The target is an Amphi-Trp domain-containing protein from Nibricoccus aquaticus, possibly a single domain of it, and the binder is a nanobody.

Target sequence: MASNRTLLAALSEQLEPKGTFVLGGESIILLGQKKLKVGERYPITFEGAVYELEITAIETTRFSVRYKNEEITRPIVITKSGK

Starting nanobody: QVQLVESGGGSVQAGGSLRLSCAASGTYFRIVNMGWFRQAPGKEREGVAALFIGLGRTYYADSVKGRFTVSLDNAKNTVYLQMNSLKPEDTALYYCAAQVVLDTGGDRGELHRYWGQGTQVTVSA

In silico complex, binder last:
Amino acid sequence: MASNRTLLAALSEQLEPKGTFVLGGESIILLGQKKLKVGERYPITFEGAVYELEITAIETTRFSVRYKNEEITRPIVITKSGK
Amino acid sequence: QVQLVESGGGSVQAGGSLRLSCAASGTYFRIVNMGWFRQAPGKEREGVAALFIGLGRTYYADSVKGRFTVSLDNAKNTVYLQMNSLKPEDTALYYCAAQVVLDTGGDRGELHRYWGQGTQVTVSA
């Protein structure tokens, strides 16, 4: 059984962040076409199963996600195609 | 390098309108989103409005929703903030901000955030 940390690392690499913004004083990240605040969950399909990742932090150039008891911080990287 | 230049600030009476502009210039970059922040004396900077280029989606803080409109001239890399029905509490230094991807020759790029120097908006009773 793969560890939750190893799984989280793989899941987080499949995320497609499109950028961040702030409204009022609340940070928002755009993942795919979904707008998410800290504390909200994002479903992701990986190898035929659906997992839910919780957003735990949103910063200007990076964000953090949690799966069960594991947490990882990822840089926000945009593909050149922009789609 | 990316440079943001704001313009259009000034003084108006309550109920009036102003249009801010923010032009992005430089080479080898693509804008992901552009938006406006503001900071009044003694207060923290707050986000006002944002536009995501690829999605064509706009977002507004509750305090300005219905009164402010953000728009983009993609050919000029310029974002506008139309401010209508201005109130004294809208008085602030308004900053343009953009997230961009710099062209480094790869198929992926990291986001960078750039800020303008700010333009003053003053609304008198």
């Amino acid at each position: 059984m793969a560890s939750n940390r190893t799984l989280l690392a793989a899941l987080s690499e499949q995320l497609e962040p499109k950028g961040t913004f702030v409204l009022g004083g609340e940070s928002i990240i755009l993942l795919g076409q979904k707008k998410l605040k800290v504390g909200e969950r994002y479903p992701i399909t990986f190898e035929g199963a659906v997992y839910e990742l919780e957003i735990t932090a949103i910063e200007t150039t990076r964000f953090s996600v949690r799966y069960k008891n594991e947490e990882i911080t990822r840089p926000i990287v945009i593909t050149k195609s922009g789609k | 390098q990316v440079q943001l230049v704001e313009s259009g600030g000034g003084s108006v009476q309550a109920g009036g309108s102003l249009r801010l502009s923010c032009a992005a210039s430089g080479t080898y970059f693509r804008i992901v989103n552009m938006g406006w922040f503001r900071q009044a004396p003694g207060k923290e900077r707050e986000g006002v409005a944002a536009l995501f280029i690829g999605l064509g989606r706009t977002y507004y803080a509750d305090s300005v929703k219905g009164r402010f409109t953000v728009s983009l001239d993609n050919a000029k890399n310029t974002v506008y903030l139309q401010m209508n029905s201005l109130k004294p509490e809208d008085t602030a230094l308004y900053y343009c901000a953009a997230q961009v991807v710099l062209d480094t020759g790869g198929d992926r790029g990291e986001l960078h955030r750039y800020w303008g120097q700010g333009t003053q908006v003053t609304v008198s009773a």

The site includes two stretches of the target, Lys18 to Gly24 and Ile76 to Lys80, both largely strand, along with nearby residues such as Leu30, Gln33, Lys35 and Thr60. Numbering runs sequentially along each chain, not by an antibody scheme, and residues belong to the nanobody unless marked as the target's. All structures and binding effects here are model predictions, not experimental findings.

## Mutant 1: CDR2

L55Y+Y59I is expected to impair binding. Tyr55 keeps leucine's contact with target Leu30, reaches target Gln33 and hydrogen-bonds to target Lys18, while Ile59 retains tyrosine's partners. Elsewhere, contacts with target Gly24 and Thr60 disappear, which may outweigh the gains. The starting design remains the running best.

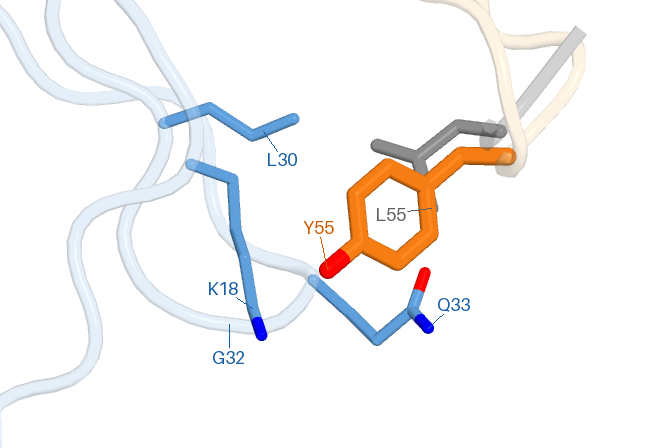
L55Y beside target Lys18, Leu30 and Gln33, with the old side chain gray, the new one orange and target residues blue. Here and below, any dashes link polar atoms that lie close in one sampled model; some don't hold up in repeat predictions, and the text doesn't count them.

## Mutant 2: CDR3

Per the model, V101N+G106N+L111Y probably lowers affinity sharply. No reliable pose emerges, so there are no new contacts to read. Val101 and Leu111 both lie against target Ile78 in the running best, and polar asparagine may suit that greasy surface poorly.

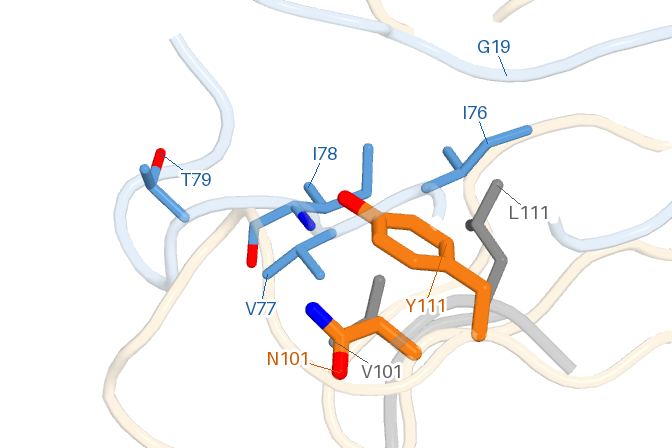
L111Y and V101N, overlaid on the earlier pose, near target Ile76, Val77 and Ile78.

## Mutant 3: CDR3

Q99E+R113D, compared with the running best, is predicted to reduce affinity greatly, leaving the pose uncertain. Gln99 hydrogen-bonds to target Thr20 and Thr60, and Arg113 to the backbone of target Thr20. Both original side chains can donate hydrogen bonds to backbone carbonyls. Carboxylates cannot, which is a plausible explanation.

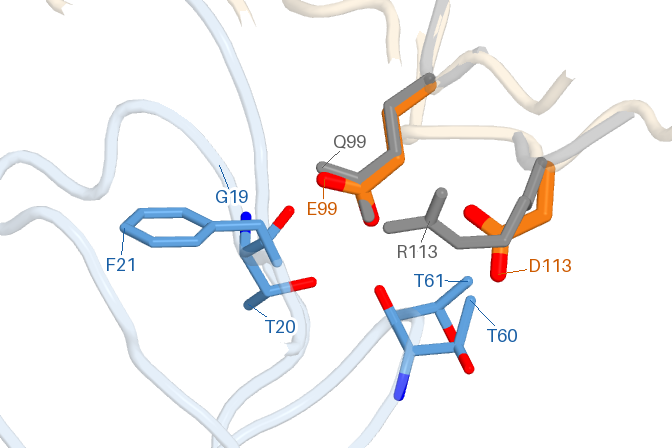
Q99E and R113D, overlaid on the earlier pose, near target Thr20 and Thr60.

## Mutant 4: CDR1 and CDR3

The thing to know about V32T+E110Y is that it strengthens the predicted interaction. Glu110 only grazes the target, whereas the Tyr110 ring rests on target Pro75 and Val77. Thr32, like valine, just brushes target Lys18. Elsewhere, Phe52 reaches target Lys18, and Arg113 gains a hydrogen bond to target Thr20 as Asn33 loses one. The extra packing may help, and both changes enter the running best.

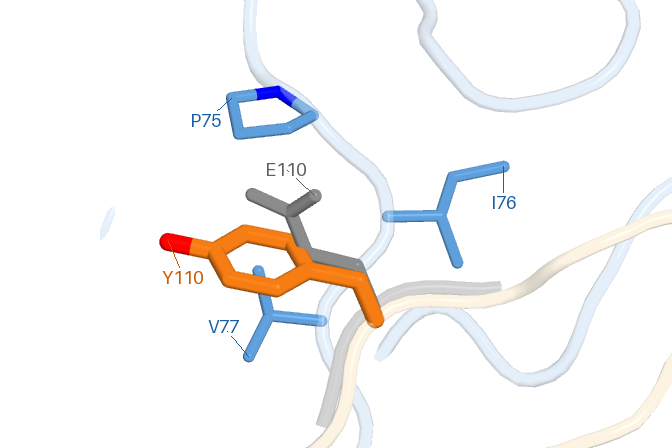
E110Y beside target Pro75, Ile76 and Val77.

## Mutant 5: CDR3

V101Y+G109F+Y110E is predicted to improve binding. Tyr101 spans target Ile76, Val77 and Ile78, where valine reached only the last. Phe109 keeps glycine's backbone hydrogen bond to target Ile78 and adds packing against that residue and target Lys80. Thr32 also gains a bond to the backbone of target Lys18. Two rings covering a hydrophobic strand seem to outweigh the packing lost when position 110 returns to glutamate. This becomes the running best.

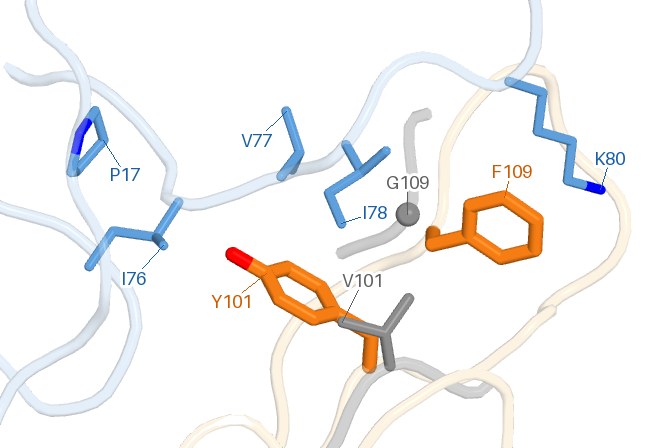
G109F and V101Y along target Ile76, Val77, Ile78 and Lys80.

## Mutant 6: CDR2 and CDR3

Per the model, Y59F+Y101F+L111P probably lowers affinity. Phe101 and Pro111 keep their predecessors' partners, while Phe59 trades target Phe21 and Leu23 for target Ile28. Hydrogen bonds from Thr32 to target Lys18 and from Arg57 to target Gln33 vanish. The contacts do not single out a cause, and mutant 5 stays ahead.

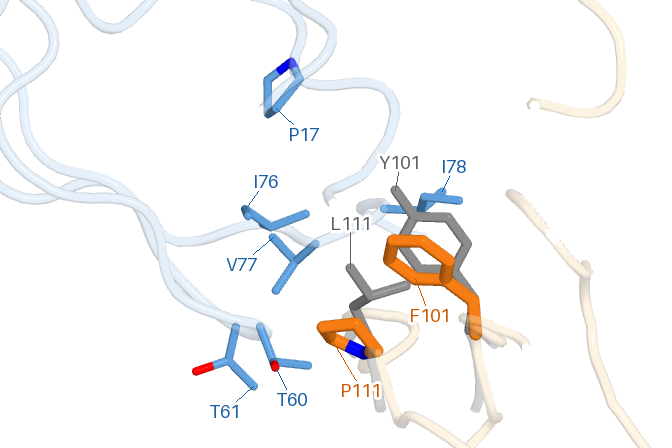
Y101F and L111P near target Thr61, Ile76, Val77 and Ile78.

## Mutant 7: CDR2 and CDR3

R57V+Y101L+G105A, compared with the running best, is predicted to reduce affinity severely, with no dependable pose. Valine cannot reproduce Arg57's hydrogen bonds to target Gln33, and Gly105 had little contact to lose. Leucine may cover less of target Ile76 to Ile78 than the ring does, but its effect is not isolated.

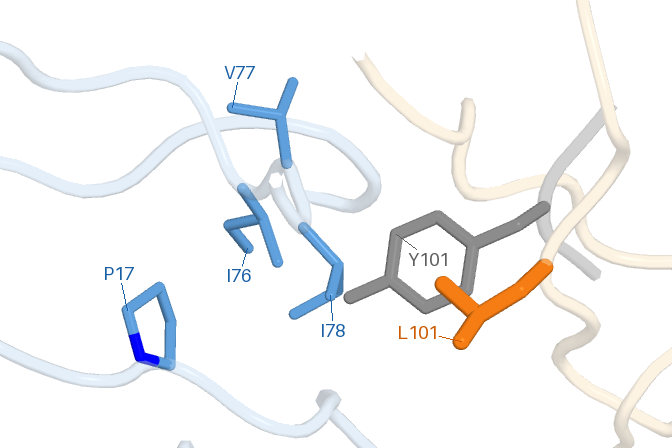
Y101L beside target Ile76, Val77 and Ile78.

## Mutant 8: CDR2

The thing to know about F52V+R57H is that it greatly weakens the predicted interaction. Phe52 bridges target Lys18, Gly19, Phe21 and Leu30, but valine reaches only the last. His57 makes no lasting contact, and Thr32 loses its hydrogen bond. Valine looks too small for this broad patch.

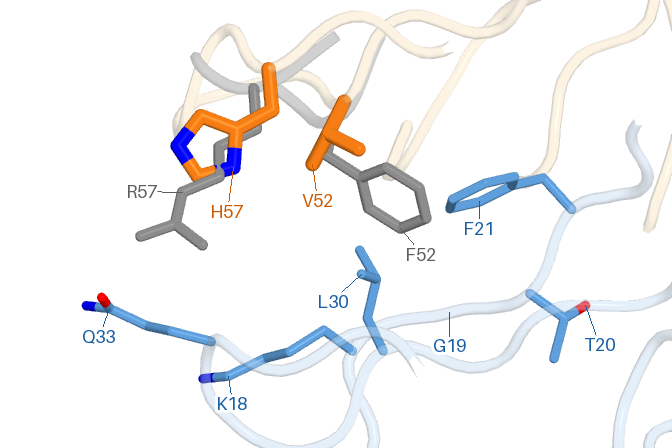
F52V and R57H near target Lys18, Gly19, Phe21, Leu30 and Gln33.

## Mutant 9: CDR1 and CDR2

F29V+F52I is expected to impair binding. Val29 gives up a faint contact with target Ile78. Ile52 holds target Phe21 and Leu30 but misses Lys18 and Gly19, and Thr32's bond goes again. Two branched replacements now suggest that position 52 needs the reach of a ring. Mutant 5 remains the running best.

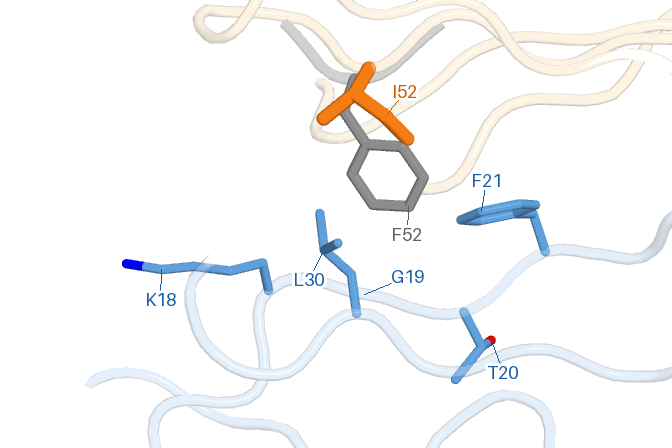
F52I among target Lys18, Gly19, Phe21 and Leu30.

## Mutant 10: CDR1 and CDR2

Per the model, N33G+Y59V probably lowers affinity drastically, and the nanobody cannot be placed with confidence. Asn33 only skims target Gly19 and Thr20, while Tyr59 lies on target Phe21, Leu23 and Lys35. Valine may be too short to replace it, or glycine may loosen CDR1.

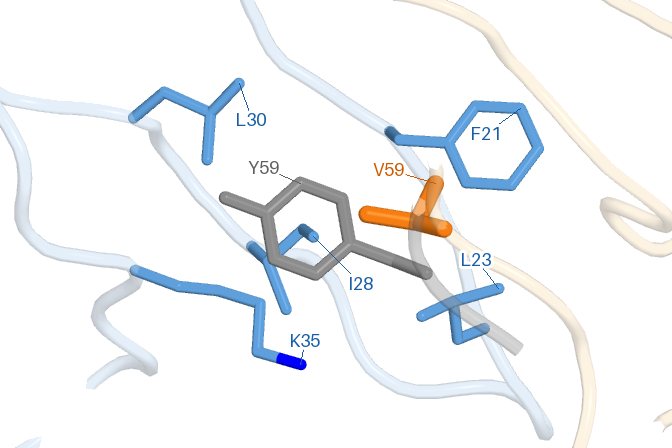
Y59V near target Phe21, Leu23 and Lys35.

## Mutant 11: CDR2 and CDR3

R57S+Y101F+G105N+R108K, compared with the running best, is predicted to enhance affinity. Phe101 covers the same three target residues as tyrosine, so the hydroxyl appears dispensable. Lys108 still lies on target Val77, and Asn105 remains at the edge of target Lys80. Ser57 drops the hydrogen bonds to target Gln33, showing that they are not essential in the model. Tyr59 gains target Ile28 while several other packing contacts fade, so the contacts do not readily explain the improvement. All four changes enter the running best.

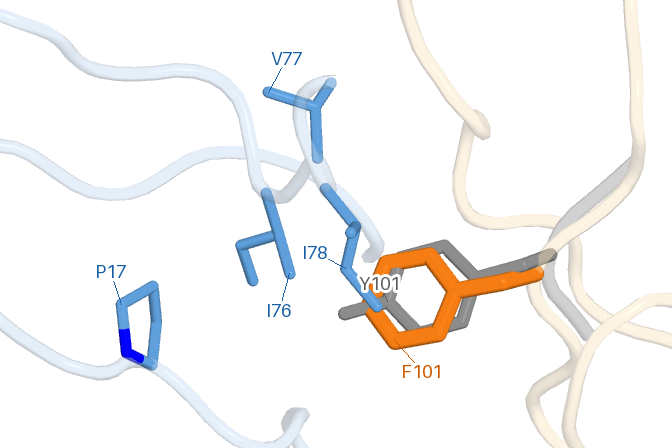
Y101F beside target Ile76, Val77 and Ile78.

## Mutant 12: CDR3

The thing to know about F101L+K108E+F109G is that it markedly weakens the predicted interaction. No convincing pose survives. Both rings on target Ile78 are removed, and the charge beside target Val77 is reversed. Earlier designs tolerate Gly109, so the combination probably matters.

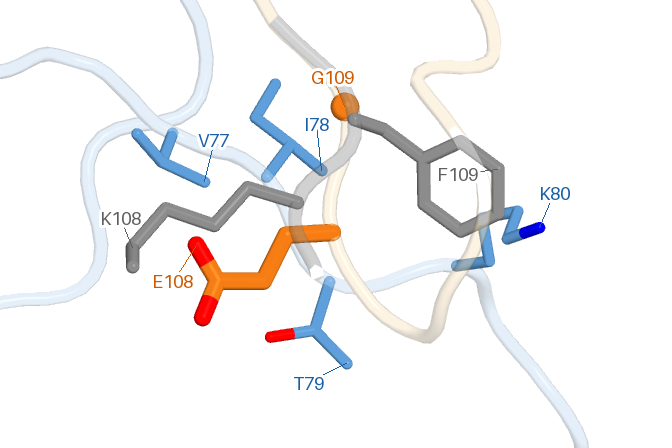
K108E and F109G along target Val77 to Lys80.

## Mutant 13: CDR2 and CDR3

S57R+F109A+R113E is predicted to impair binding heavily, again without a trustworthy pose. Arg57 restores a previously tolerated residue, and alanine removes the ring on target Ile78 and Lys80. Glu113, like aspartate in mutant 3, cannot donate arginine's hydrogen bond to the backbone of target Thr20, which may be the larger cost.

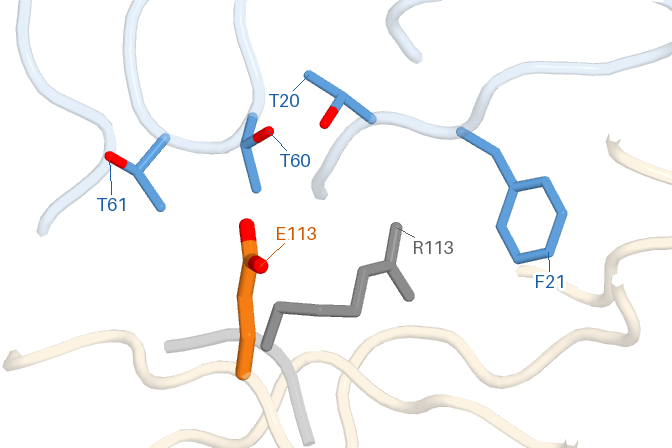
R113E, overlaid on the earlier pose, near target Thr20 and Thr60.

## Mutant 14: CDR1 and CDR3

Per the model, R30V+Q99Y+F101W probably lowers affinity steeply, and the pose is unresolved. Arg30 makes only slight contact with target Ile78. Tyrosine is unlikely to reproduce Gln99's hydrogen bonds to target Thr20 and Thr60, and tryptophan may be too bulky against target Ile76 to Ile78.

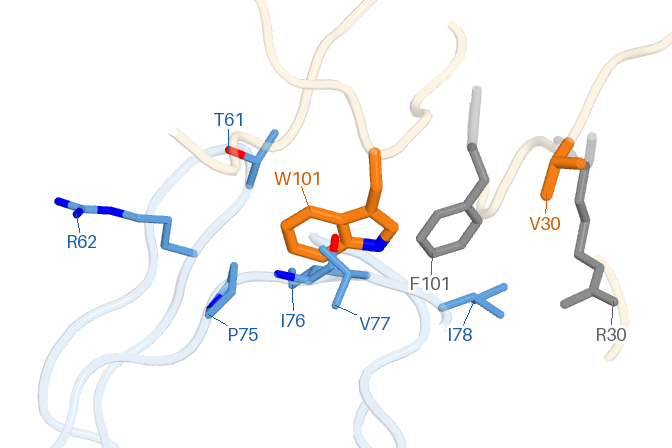
F101W and R30V, overlaid on the earlier pose, near target Ile76, Val77 and Ile78.

## Mutant 15: CDR3

F101V+K108R+R113A, compared with the running best, is predicted to reduce affinity greatly, with no settled pose. Val101 and Arg108, which face target Ile78 and Val77, are both starting residues. Suspicion therefore falls on Ala113, which has no side-chain donor for target Thr20, although the lost ring may contribute.

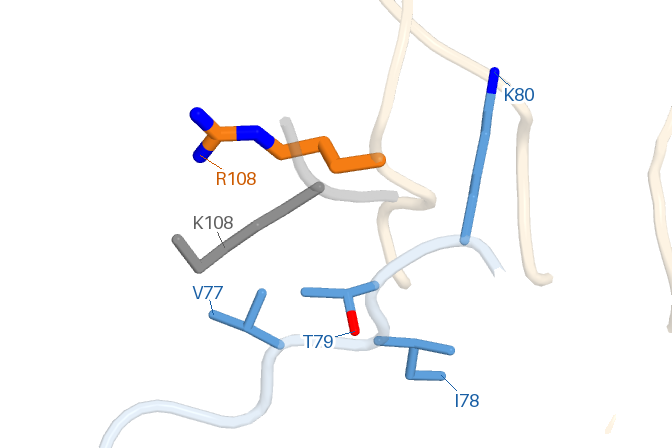
K108R beside target Val77 to Lys80.

## Mutant 16: CDR3

The thing to know about F101L+G106E+D107E is that it substantially weakens the predicted interaction, and no clear pose emerges. Gly106 and Asp107 both bond to target Lys80 through their backbones. Glutamates might seem good partners for a lysine, but they could distort this loop. Leu101 also removes a ring from the target strand.

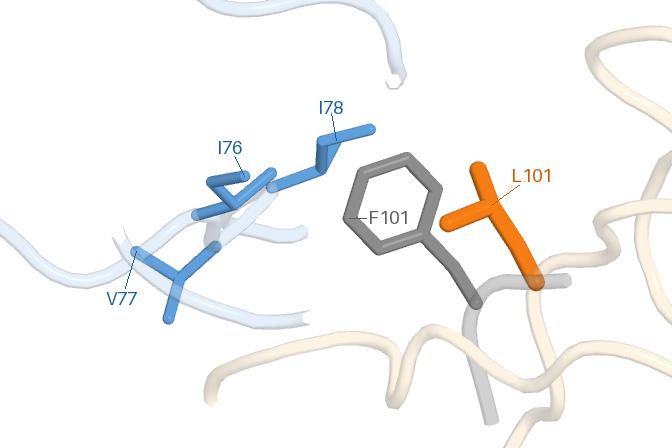
F101L beside target Ile76, Val77 and Ile78.

## What the target asks of a binder

Mutant 11 is the overall best and is predicted to bind far better than the start, with a confidently modelled interface. It carries V32T+R57S+V101F+G105N+R108K+G109F.

Final nanobody: QVQLVESGGGSVQAGGSLRLSCAASGTYFRITNMGWFRQAPGKEREGVAALFIGLGSTYYADSVKGRFTVSLDNAKNTVYLQMNSLKPEDTALYYCAAQVFLDTNGDKFELHRYWGQGTQVTVSA

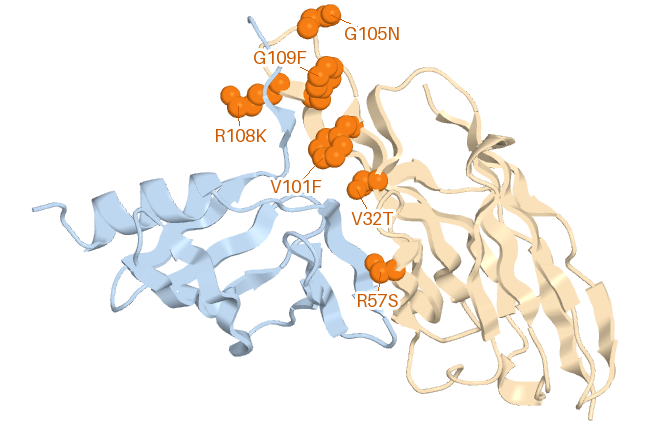
The final complex, with the target pale blue, the binder pale orange and side chains that differ from the start as orange spheres.

The predictions favor aromatic cover for the target's Ile76 to Lys80 stretch, with phenylalanine or tyrosine at 101 and phenylalanine at 109, supported by Leu111 and a long basic side chain at 108. The backbones of 106, 107 and 109 hydrogen-bond to the same stretch, and Asp103 forms a salt bridge with target Lys80.

Across the rest of the site, they favor keeping Phe52 over target Lys18, Gly19 and Leu30, and Tyr59 against target Ile28 and Lys35. Gln99 and Arg113 supply hydrogen bonds to target Thr20, and Thr32 adds one to target Lys18. Position 57 can be small.

The changes to avoid appear to be shrinking 52 or 59, placing leucine at 101, replacing the donors at 99 and 113, especially with acids, and substituting glutamates at 106 and 107. Every mutant combines several changes, so these preferences remain inferences about individual positions.